# Antibody Fv designs against a VOC family protein

The target was a VOC family protein from Alphaproteobacteria.

Target sequence: MLGVALLKVPVTDIDHAVAFYEEALGLAARFVAAEYGWAQLDGASVAIALYVPGRGGGDRSPGGSVDFHLSHDRLDELLSTVRRAAPDAAIHDNDDGSRSLEFTDPDGNSIKVMQRG

Starting heavy (HC) and light (LC) variable domains, each numbered sequentially: VH: EVQLVESGGGLVKPGGSLRLSCAASGYPIDEGFTHWVRQAPGKGLEWIGYILLVIDQTHYNEKFKTRFTISVDKAKNSAYLQMNSLRAEDTAVYYCTRSTGRYRELDYWGQGTLVTVSS VL: DIQMTQSPSSLSASVGDRVTITCRASEDISKWLAWYQQKPGKVPKLLIYDASSLHTGVPSRFSGTGSGTDYTLTISSLQPEDVATYFCQQSLSYTRTFGQGTKLEIK

Predicted structure:
């Protein structure tokens, strides 16, 4: 059975990004290899990696929408945590009845967290 | 719980070869650095090298670069140290250890395996 | 390679004494420095990382300080179980290096 092993986010500085995702989303580092422009985060259902482009982990430039969405049971609870690191974070009530929490990381990557259920 | 267990040490004649194993448990071995460090009897610690498998990076102390090779087998969750052209001065306890943290600290160590190079 | 020089090579002290061990790097290592303890017959154990941060479970009598090229490990009140050899280790460079070790004994 196929599964998703790893999702990757391009960043400019590993240590800065690790700190951001821990503060915003509670995703603590599983391991960090900043000297190689790489880190992996724990706390989501699939491993999320941070990489500096062109250093062995991938080649996408930071910025814009990432190619995946996250999900969470309680966006209202998550919003206050996210806002500590991303004050402009907001919950959107979408026209199809879905809800999403949206914010931007320090490199301009747009992160979306969908309400489960 | 994280554990590292070395094996494969023993007596070998000068010029011989030996492969040491480091079996990791409690974490996937490709998630972090695996290092080899040795300690000759009554002496200090000597860093040999590391491997970071996820992005296929190795680095060696220049002293060992031509004779020693570090590798990982993800399916067995194990690292290896291949030692060739062994000399009497390679007699030591060999440890594997890991680093995963942002400060590069070696937080878990195996119990070591003794290699004796003697004619 | 970055050379790490520890001093003293050995020392004896009494229970309760304040003990300091120094580690000098051949170039600025920007606090990329860890301390390890190896008790007789045992494997090395991490004490301090990032020059001054205590590893989990390490007694608070141990502390680390320093910056640049000069680093110090301090035991504020020596205990009998602190008999060990202590190693500093730099990790600024890809090639990690250890100091030669400082053997600590009780008088």
């Amino acid at each position: 059975m196929l599964g998703v092993a790893l999702l990757k986010v391009p960043v400019t500085d590993i240590d800065h990004a690790v700190a951001f995702y821990e503060e915003a989303l509670g995703l603590a580092a599983r391991f960090v290899a900043a000297e190689y422009g790489w880190a992996q985060l724990d706390g989501a259902s699939v491993a999320i990696a941070l990489y500096v482009p062109g250093r062995g982990g991938g080649d996408r430039s930071p910025g814009g929408s990432v190619d995946f969405h996250l999900s969470h049971d309680r966006l209202d609870e998550l919003l206050s945590t996210v806002r500590r690191a991303a004050p402009d974070a907001a919950i959107h009530d979408n026209d199809d009845g879905s809800r999403s929490l949206e914010f931007t990381d320090p490199d301009g990557n747009s992160i979306k967290v969908m309400q489960r259920g | 719980e994280v554990q590292l267990v070395e094996s494969g040490g023993g007596l070998v004649k000068p010029g011989g070869s030996l492969r040491l194993s480091c079996a990791a448990s409690g974490y996937p071995i490709d998630e972090g650095f695996t290092h080899w460090v040795r300690q000759a009897p009554g002496k200090g610690l000597e860093w040999i090298g590391y491997i970071l498998l996820v992005i296929d990076q190795t680095h060696y102390n220049e002293k060992f670069k031509t004779r020693f090779t570090i590798s990982v087998d993800k399916a067995k969750n194990s690292a290896y140290l291949q030692m060739n052209s062994l000399r009497a001065e390679d007699t030591a306890v060999y440890y594997c250890t890991r680093s995963t943290g942002r400060y590069r600290e070696l937080d878990y160590w195996g119990q070591g395996t003794l290699v004796t190079v003697s004619s | 390679d970055i050379q790490m020089t520890q001093s003293p090579s050995s020392l004896s002290a009494s229970v309760g004494d304040r003990v300091t061990i120094t580690c000098r790097a051949s170039e600025d290592i920007s606090k990329w420095l860890a301390w390890y303890q190896q008790k007789p017959g045992k494997v090395p154990k991490l004490l301090i990382y990032d020059a001054s941060s205590l590893h989990t479970g390490v007694p608070s009598r141990f502390s680390g300080t320093g910056s640049g090229t000069d680093y110090t490990l301090t035991i504020s009140s020596l205990q009998p179980e602190d008999v060990a050899t202590y190693f500093c280790q730099q990790s600024l460079s890809y090639t990690r290096t250890f100091g030669q070790g400082t053997k600590l004994e009780i008088k």

All structures and binding outcomes were computed rather than measured.

## CDR-H2 and the target's aromatic residues

The first design combined HC Tyr50Val and HC Ile55Phe. Tyr50 had hydrogen-bonded to and rested against target Tyr36, while Ile55 had touched target Tyr36 and Trp38. Introduced into the parent sequence, the swaps produced a large loss in predicted binding, and no reliable complex emerged. Valine lacks tyrosine's reach and hydroxyl, and phenylalanine may have crowded the target's rings; either could have been responsible.

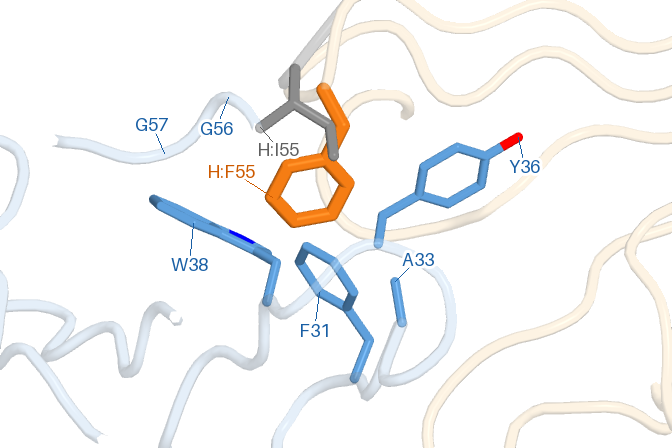
HC Ile55Phe, overlaid on the parent pose near target Tyr36 and Trp38, with the old side chain gray, the new one orange and target residues blue. In every panel, a dashed line is a polar contact in that particular model; the description keeps to bonds found in a majority of the models.

## CDR-H1 and CDR-H3 along the target strand

HC Gly32Arg was paired with HC Arg102Asn. Gly32 had only grazed target Phe31, whereas Arg102 had lain against target Val32 and formed a salt bridge with Asp15 in a target helix. The model expected binding to fall sharply and could not place the antibody with confidence. Asparagine cannot supply the charge, and arginine may have been too large for the glycine site.

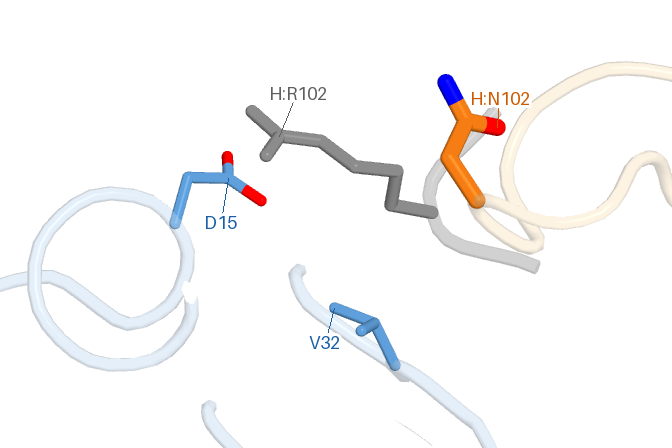
HC Arg102Asn with target Asp15 and Val32.

Next came HC Glu31Arg with HC Arg102His. Glu31 had contacted target Phe31 and formed a salt bridge with target Arg30, and Arg102 had paired with target Asp15. Against the parent sequence, predicted binding was much weaker, with no dependable pose. Both salt bridges were probably forfeited, since arginine would repel Arg30 and histidine is short and mostly neutral.

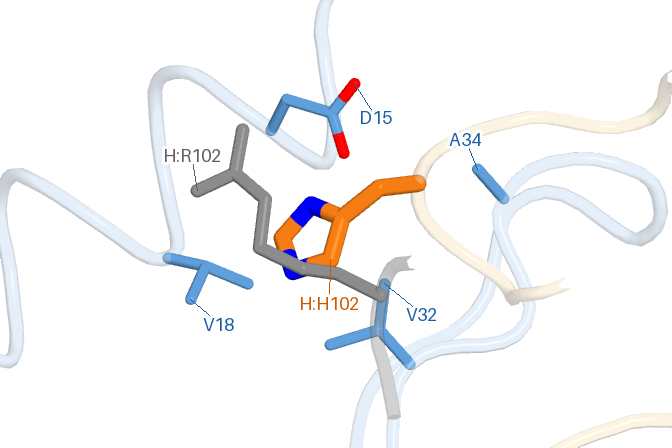
HC Arg102His with target Asp15, Val18, Val32 and Ala34.

Another design carried HC Thr100Ser and LC Thr95Ser. Thr100 had touched target Phe31 and shared a backbone hydrogen bond with target Val32; Thr95 had no consistent target contact. The swaps produced essentially no net change in predicted binding, and the parent sequence was retained. Ser100 kept both interactions and Ser95 remained unengaged, suggesting that neither threonine methyl group contributed much.

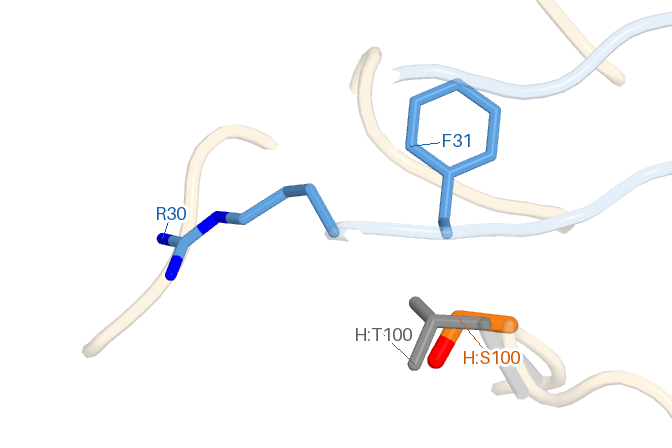
HC Thr100Ser with target Arg30 and Phe31.

HC Glu31Met and HC Arg102Ile replaced the partners of target Arg30 and Asp15 with hydrophobic residues. Computed binding dropped steeply, and the antibody's position was left uncertain. Neither side chain can form a salt bridge, but the joint change did not reveal which charge mattered more.

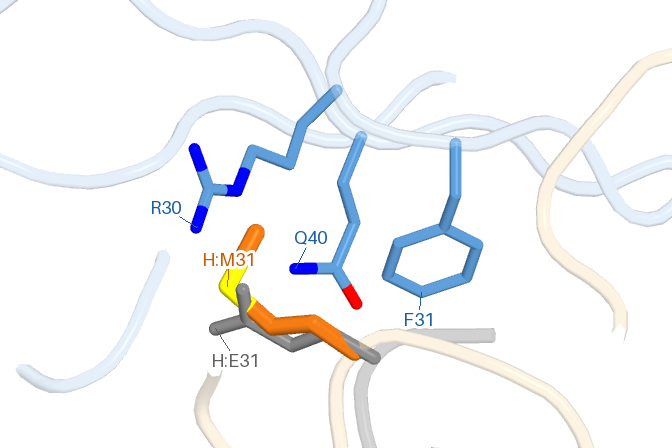
HC Glu31Met with target Arg30, Phe31 and Gln40.

HC Gly101Tyr was tested alone, at a CDR-H3 position that had just brushed target Val32. Relative to the parent sequence, predicted binding was far weaker, and no convincing pose was found. So slight a contact did not explain the result. The loop may have needed glycine's small size or backbone freedom to align its neighbors with the target strand.

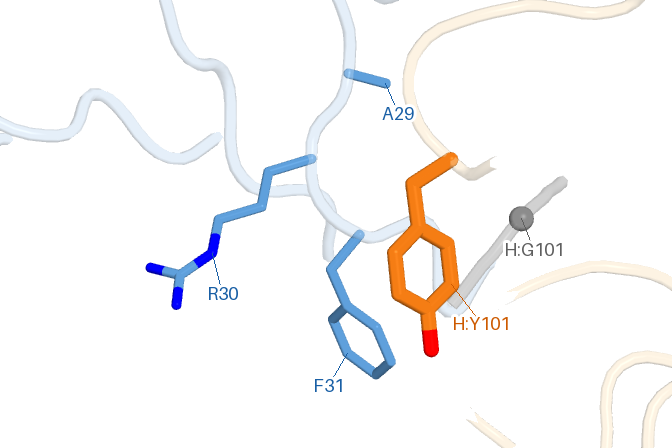
HC Gly101Tyr with target Ala29, Arg30 and Phe31.

## Around the target's Glu35–Tyr36 loop

HC Phe33Tyr added a hydroxyl to a CDR-H1 ring that had rested on target Ala33 and Tyr36. The swap produced a gain in predicted binding and entered the parent sequence. Tyr33 kept the earlier contacts and also reached target Glu35, forming a hydrogen bond. A carboxylate is a good acceptor for a phenolic hydroxyl, which likely explained the gain.

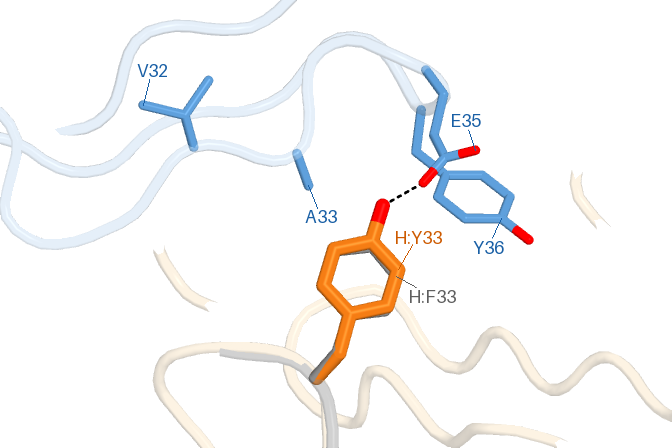
HC Phe33Tyr with target Val32, Ala33, Glu35 and Tyr36.

HC Tyr33Val was then combined with HC Arg104Phe. Tyr33 had contacted target Ala33, Glu35 and Tyr36, and Arg104 had formed a salt bridge with Glu35. The model expected binding to fall substantially and gave no trustworthy complex. Both swaps removed polar partners of Glu35, possibly leaving its charge poorly satisfied, and valine also gave up the aromatic surface.

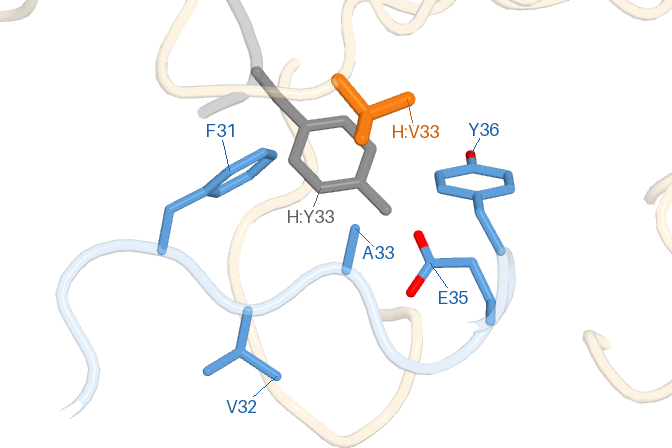
HC Tyr33Val with target Phe31, Val32, Ala33, Glu35 and Tyr36.

A related design joined HC Tyr33Val to HC Gln57Lys, changing two residues that had both touched target Tyr36. Predicted binding was much weaker than for the parent sequence, and the pose was unresolved. The recurrence of Val33 pointed to the missing tyrosine, although a contribution from Lys57 could not be excluded.

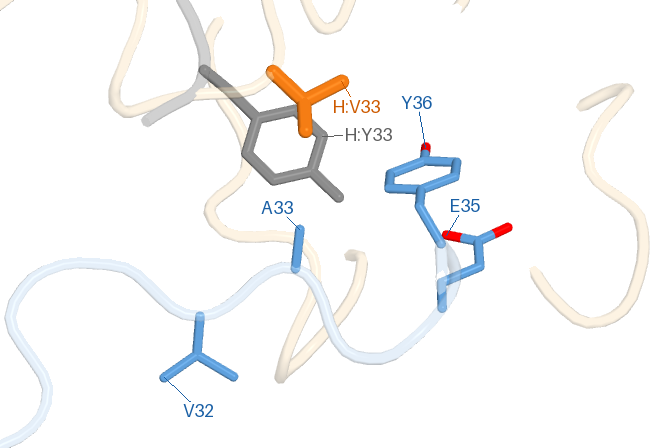
HC Tyr33Val with target Val32, Ala33, Glu35 and Tyr36.

## The target strand and the adjoining aromatic patch

HC Thr100Asn accompanied HC Arg102Met. Thr100 had engaged target Phe31 and the Val32 backbone, and Arg102 had spanned target Val32 and Asp15. The swaps produced a loss in predicted binding, smaller than the preceding losses. Asn100 preserved the threonine's interactions, while Met102 still touched Val32 but no longer engaged Asp15. Methionine apparently mimicked arginine's aliphatic stem, leaving the missing salt bridge as the likelier cause.

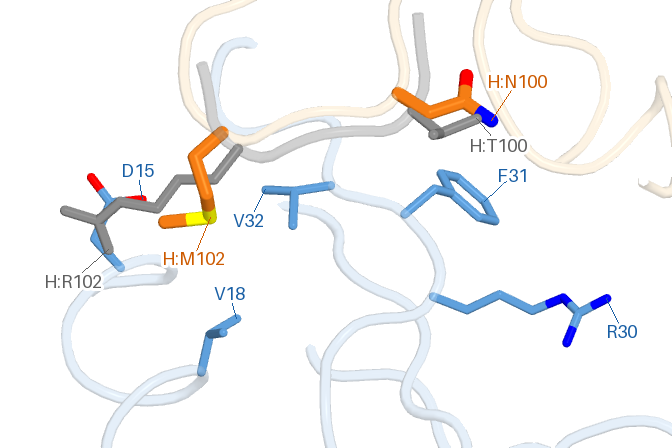
HC Arg102Met and HC Thr100Asn with target Asp15, Arg30, Phe31 and Val32.

In CDR-H2, HC Tyr50Glu and HC Ile55Leu replaced the hydrogen-bond partner of target Tyr36 and a residue touching target Tyr36 and Trp38. The model expected binding to fall markedly. Leu55 kept both aromatic contacts and also reached target Gly56. Glu50 still hydrogen-bonded to Tyr36, but lost the packing and sat near the like charge of target Glu35. The salt bridge from LC Arg96 to Glu35 disappeared, as did the contact between HC Val54 and target Phe31. Repulsion around Glu35 was a plausible cause.

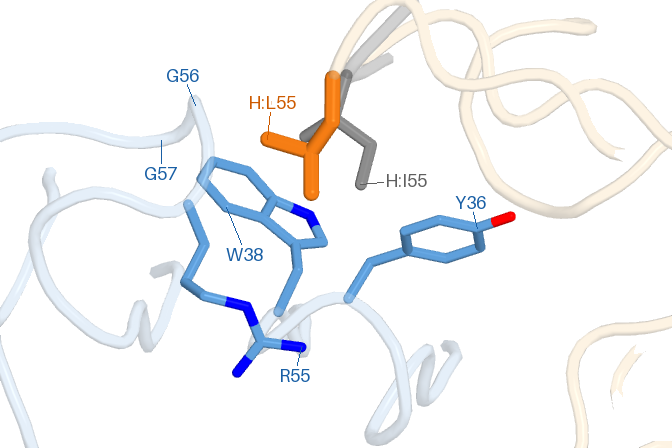
HC Ile55Leu with target Tyr36, Trp38, Arg55 and Gly56.

HC Ile55Met was paired with HC Gln57Lys. Ile55 had lain against target Tyr36 and Trp38, and Gln57 against Tyr36. Predicted binding was stronger than for the parent sequence, and both swaps were carried forward. The new residues kept the same partners, while HC Val54 lost touch with target Trp38, so the contacts offered no clear explanation. Flexible methionine and lysine can both lie favorably against aromatic rings, but neither was tested alone. Lysine's acceptance here further implicated Val33 in the earlier pairing.

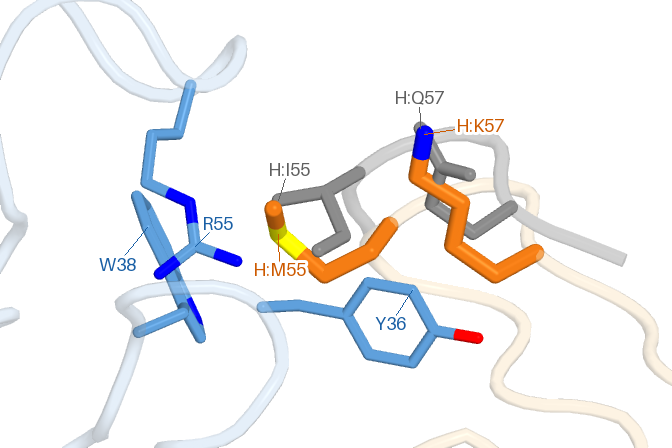
HC Ile55Met and HC Gln57Lys with target Tyr36, Trp38 and Arg55.

HC Glu31Phe and HC Thr100Met altered two residues touching target Phe31. Glu31 had also formed the salt bridge with target Arg30, and Thr100 the backbone hydrogen bond with target Val32. Together they produced a gain in predicted binding and joined the parent sequence. HC Phe31 lay against target Arg30 and Phe31, Met100 retained the threonine's interactions, and HC Val54 regained target Trp38. Added hydrophobic surface may have outweighed the lost ion pair, though the swaps were not separated. The Arg30 salt bridge thus appeared dispensable, shifting suspicion for the earlier paired losses toward HC position 102.

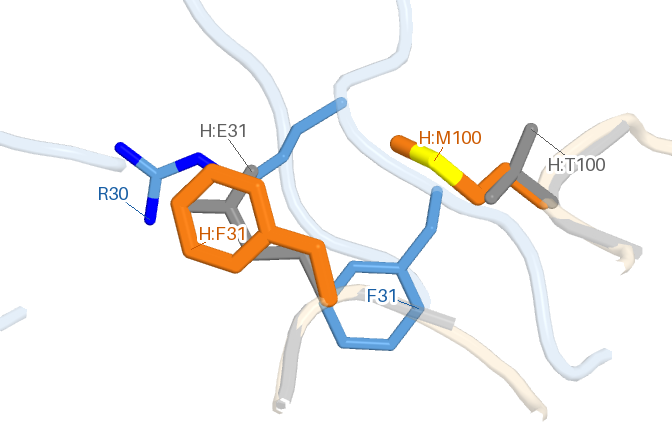
HC Thr100Met and HC Glu31Phe with target Arg30 and Phe31.

## Residues near target Val32 and Glu35

HC Tyr33Ile alone replaced the residue that had covered target Ala33 and Tyr36 and hydrogen-bonded to target Glu35. The model expected binding to fall steeply and settled on no reliable pose. Because phenylalanine had supported a complex without a hydroxyl, whereas valine and isoleucine had not, the site appeared to need an aromatic ring.

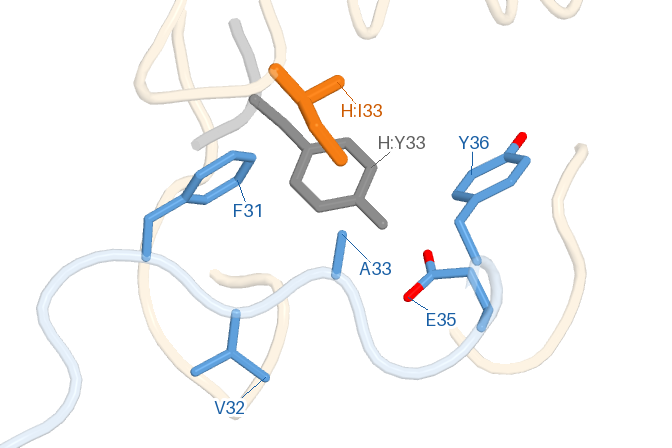
HC Tyr33Ile with target Phe31, Val32, Ala33, Glu35 and Tyr36.

HC Gly101Leu was combined with LC Arg96Ser. Gly101 had skimmed target Val32, and Arg96 had formed a salt bridge with target Glu35. Compared with the parent sequence, predicted binding was far weaker. Leu101 made only marginal contact with Val32, and Ser96 had no persistent partner. HC Tyr33 also lost its packing against Glu35, and HC Arg102 its packing against Val32. The missing charge and a distorted CDR-H3 could each have contributed.

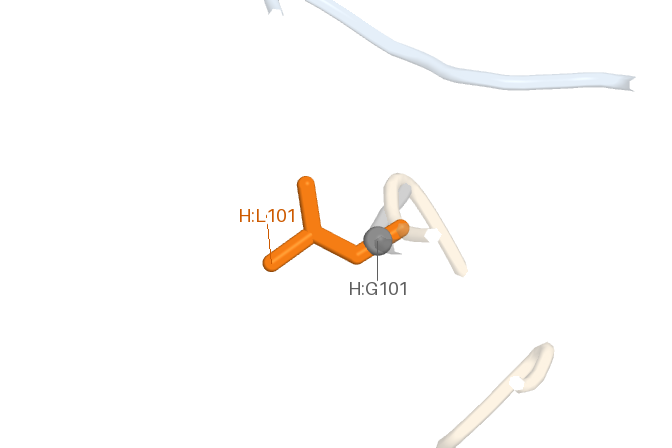
HC Gly101Leu, with no target residue close enough to be drawn.

## The interface as a whole

The best design carried HC Glu31Phe, Phe33Tyr, Ile55Met, Gln57Lys and Thr100Met. Its interface was modelled with confidence, and its predicted binding was far stronger than that of the starting design.

Final sequences: VH: EVQLVESGGGLVKPGGSLRLSCAASGYPIDFGYTHWVRQAPGKGLEWIGYILLVMDKTHYNEKFKTRFTISVDKAKNSAYLQMNSLRAEDTAVYYCTRSMGRYRELDYWGQGTLVTVSS VL: DIQMTQSPSSLSASVGDRVTITCRASEDISKWLAWYQQKPGKVPKLLIYDASSLHTGVPSRFSGTGSGTDYTLTISSLQPEDVATYFCQQSLSYTRTFGQGTKLEIK

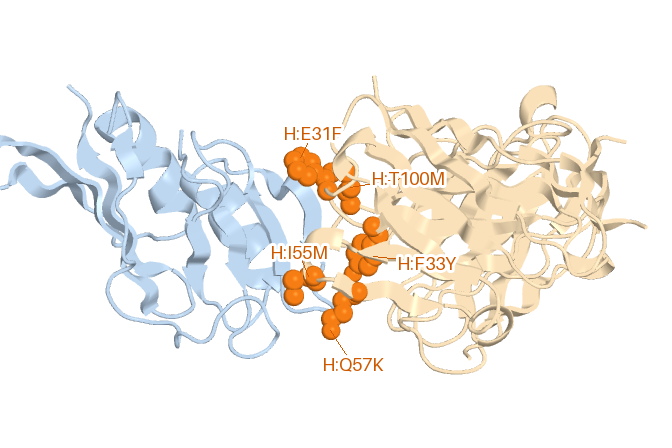
The final complex, with the target pale blue, the antibody pale orange and side chains differing from the start shown as orange spheres.

The predictions favored surrounding target Glu35 with positive charges and hydrogen-bond donors: HC Arg104, LC Arg96 and HC Tyr33, with LC Tyr94 bonding to its backbone. Target Tyr36 and Trp38 suited aromatic or aliphatic surfaces, supplied by HC Tyr33, Tyr50, Leu52, Val54, Met55 and the long side chain of Lys57. Along the strand, the best design covered target Phe31 with HC Phe31 and Met100. HC position 100 tolerated varied side chains, probably because its hydrogen bond to target Val32 came from the backbone, and target Arg30 did not require an acidic partner.

The predictions also favored keeping HC Arg102 opposite target Asp15 and glycine at HC 101. They disfavored branched aliphatic residues at HC 33, bulk at HC 101, and, on evidence from paired swaps only, replacing HC Tyr50, placing an acid near target Glu35, or removing the arginines that served Asp15 and Glu35.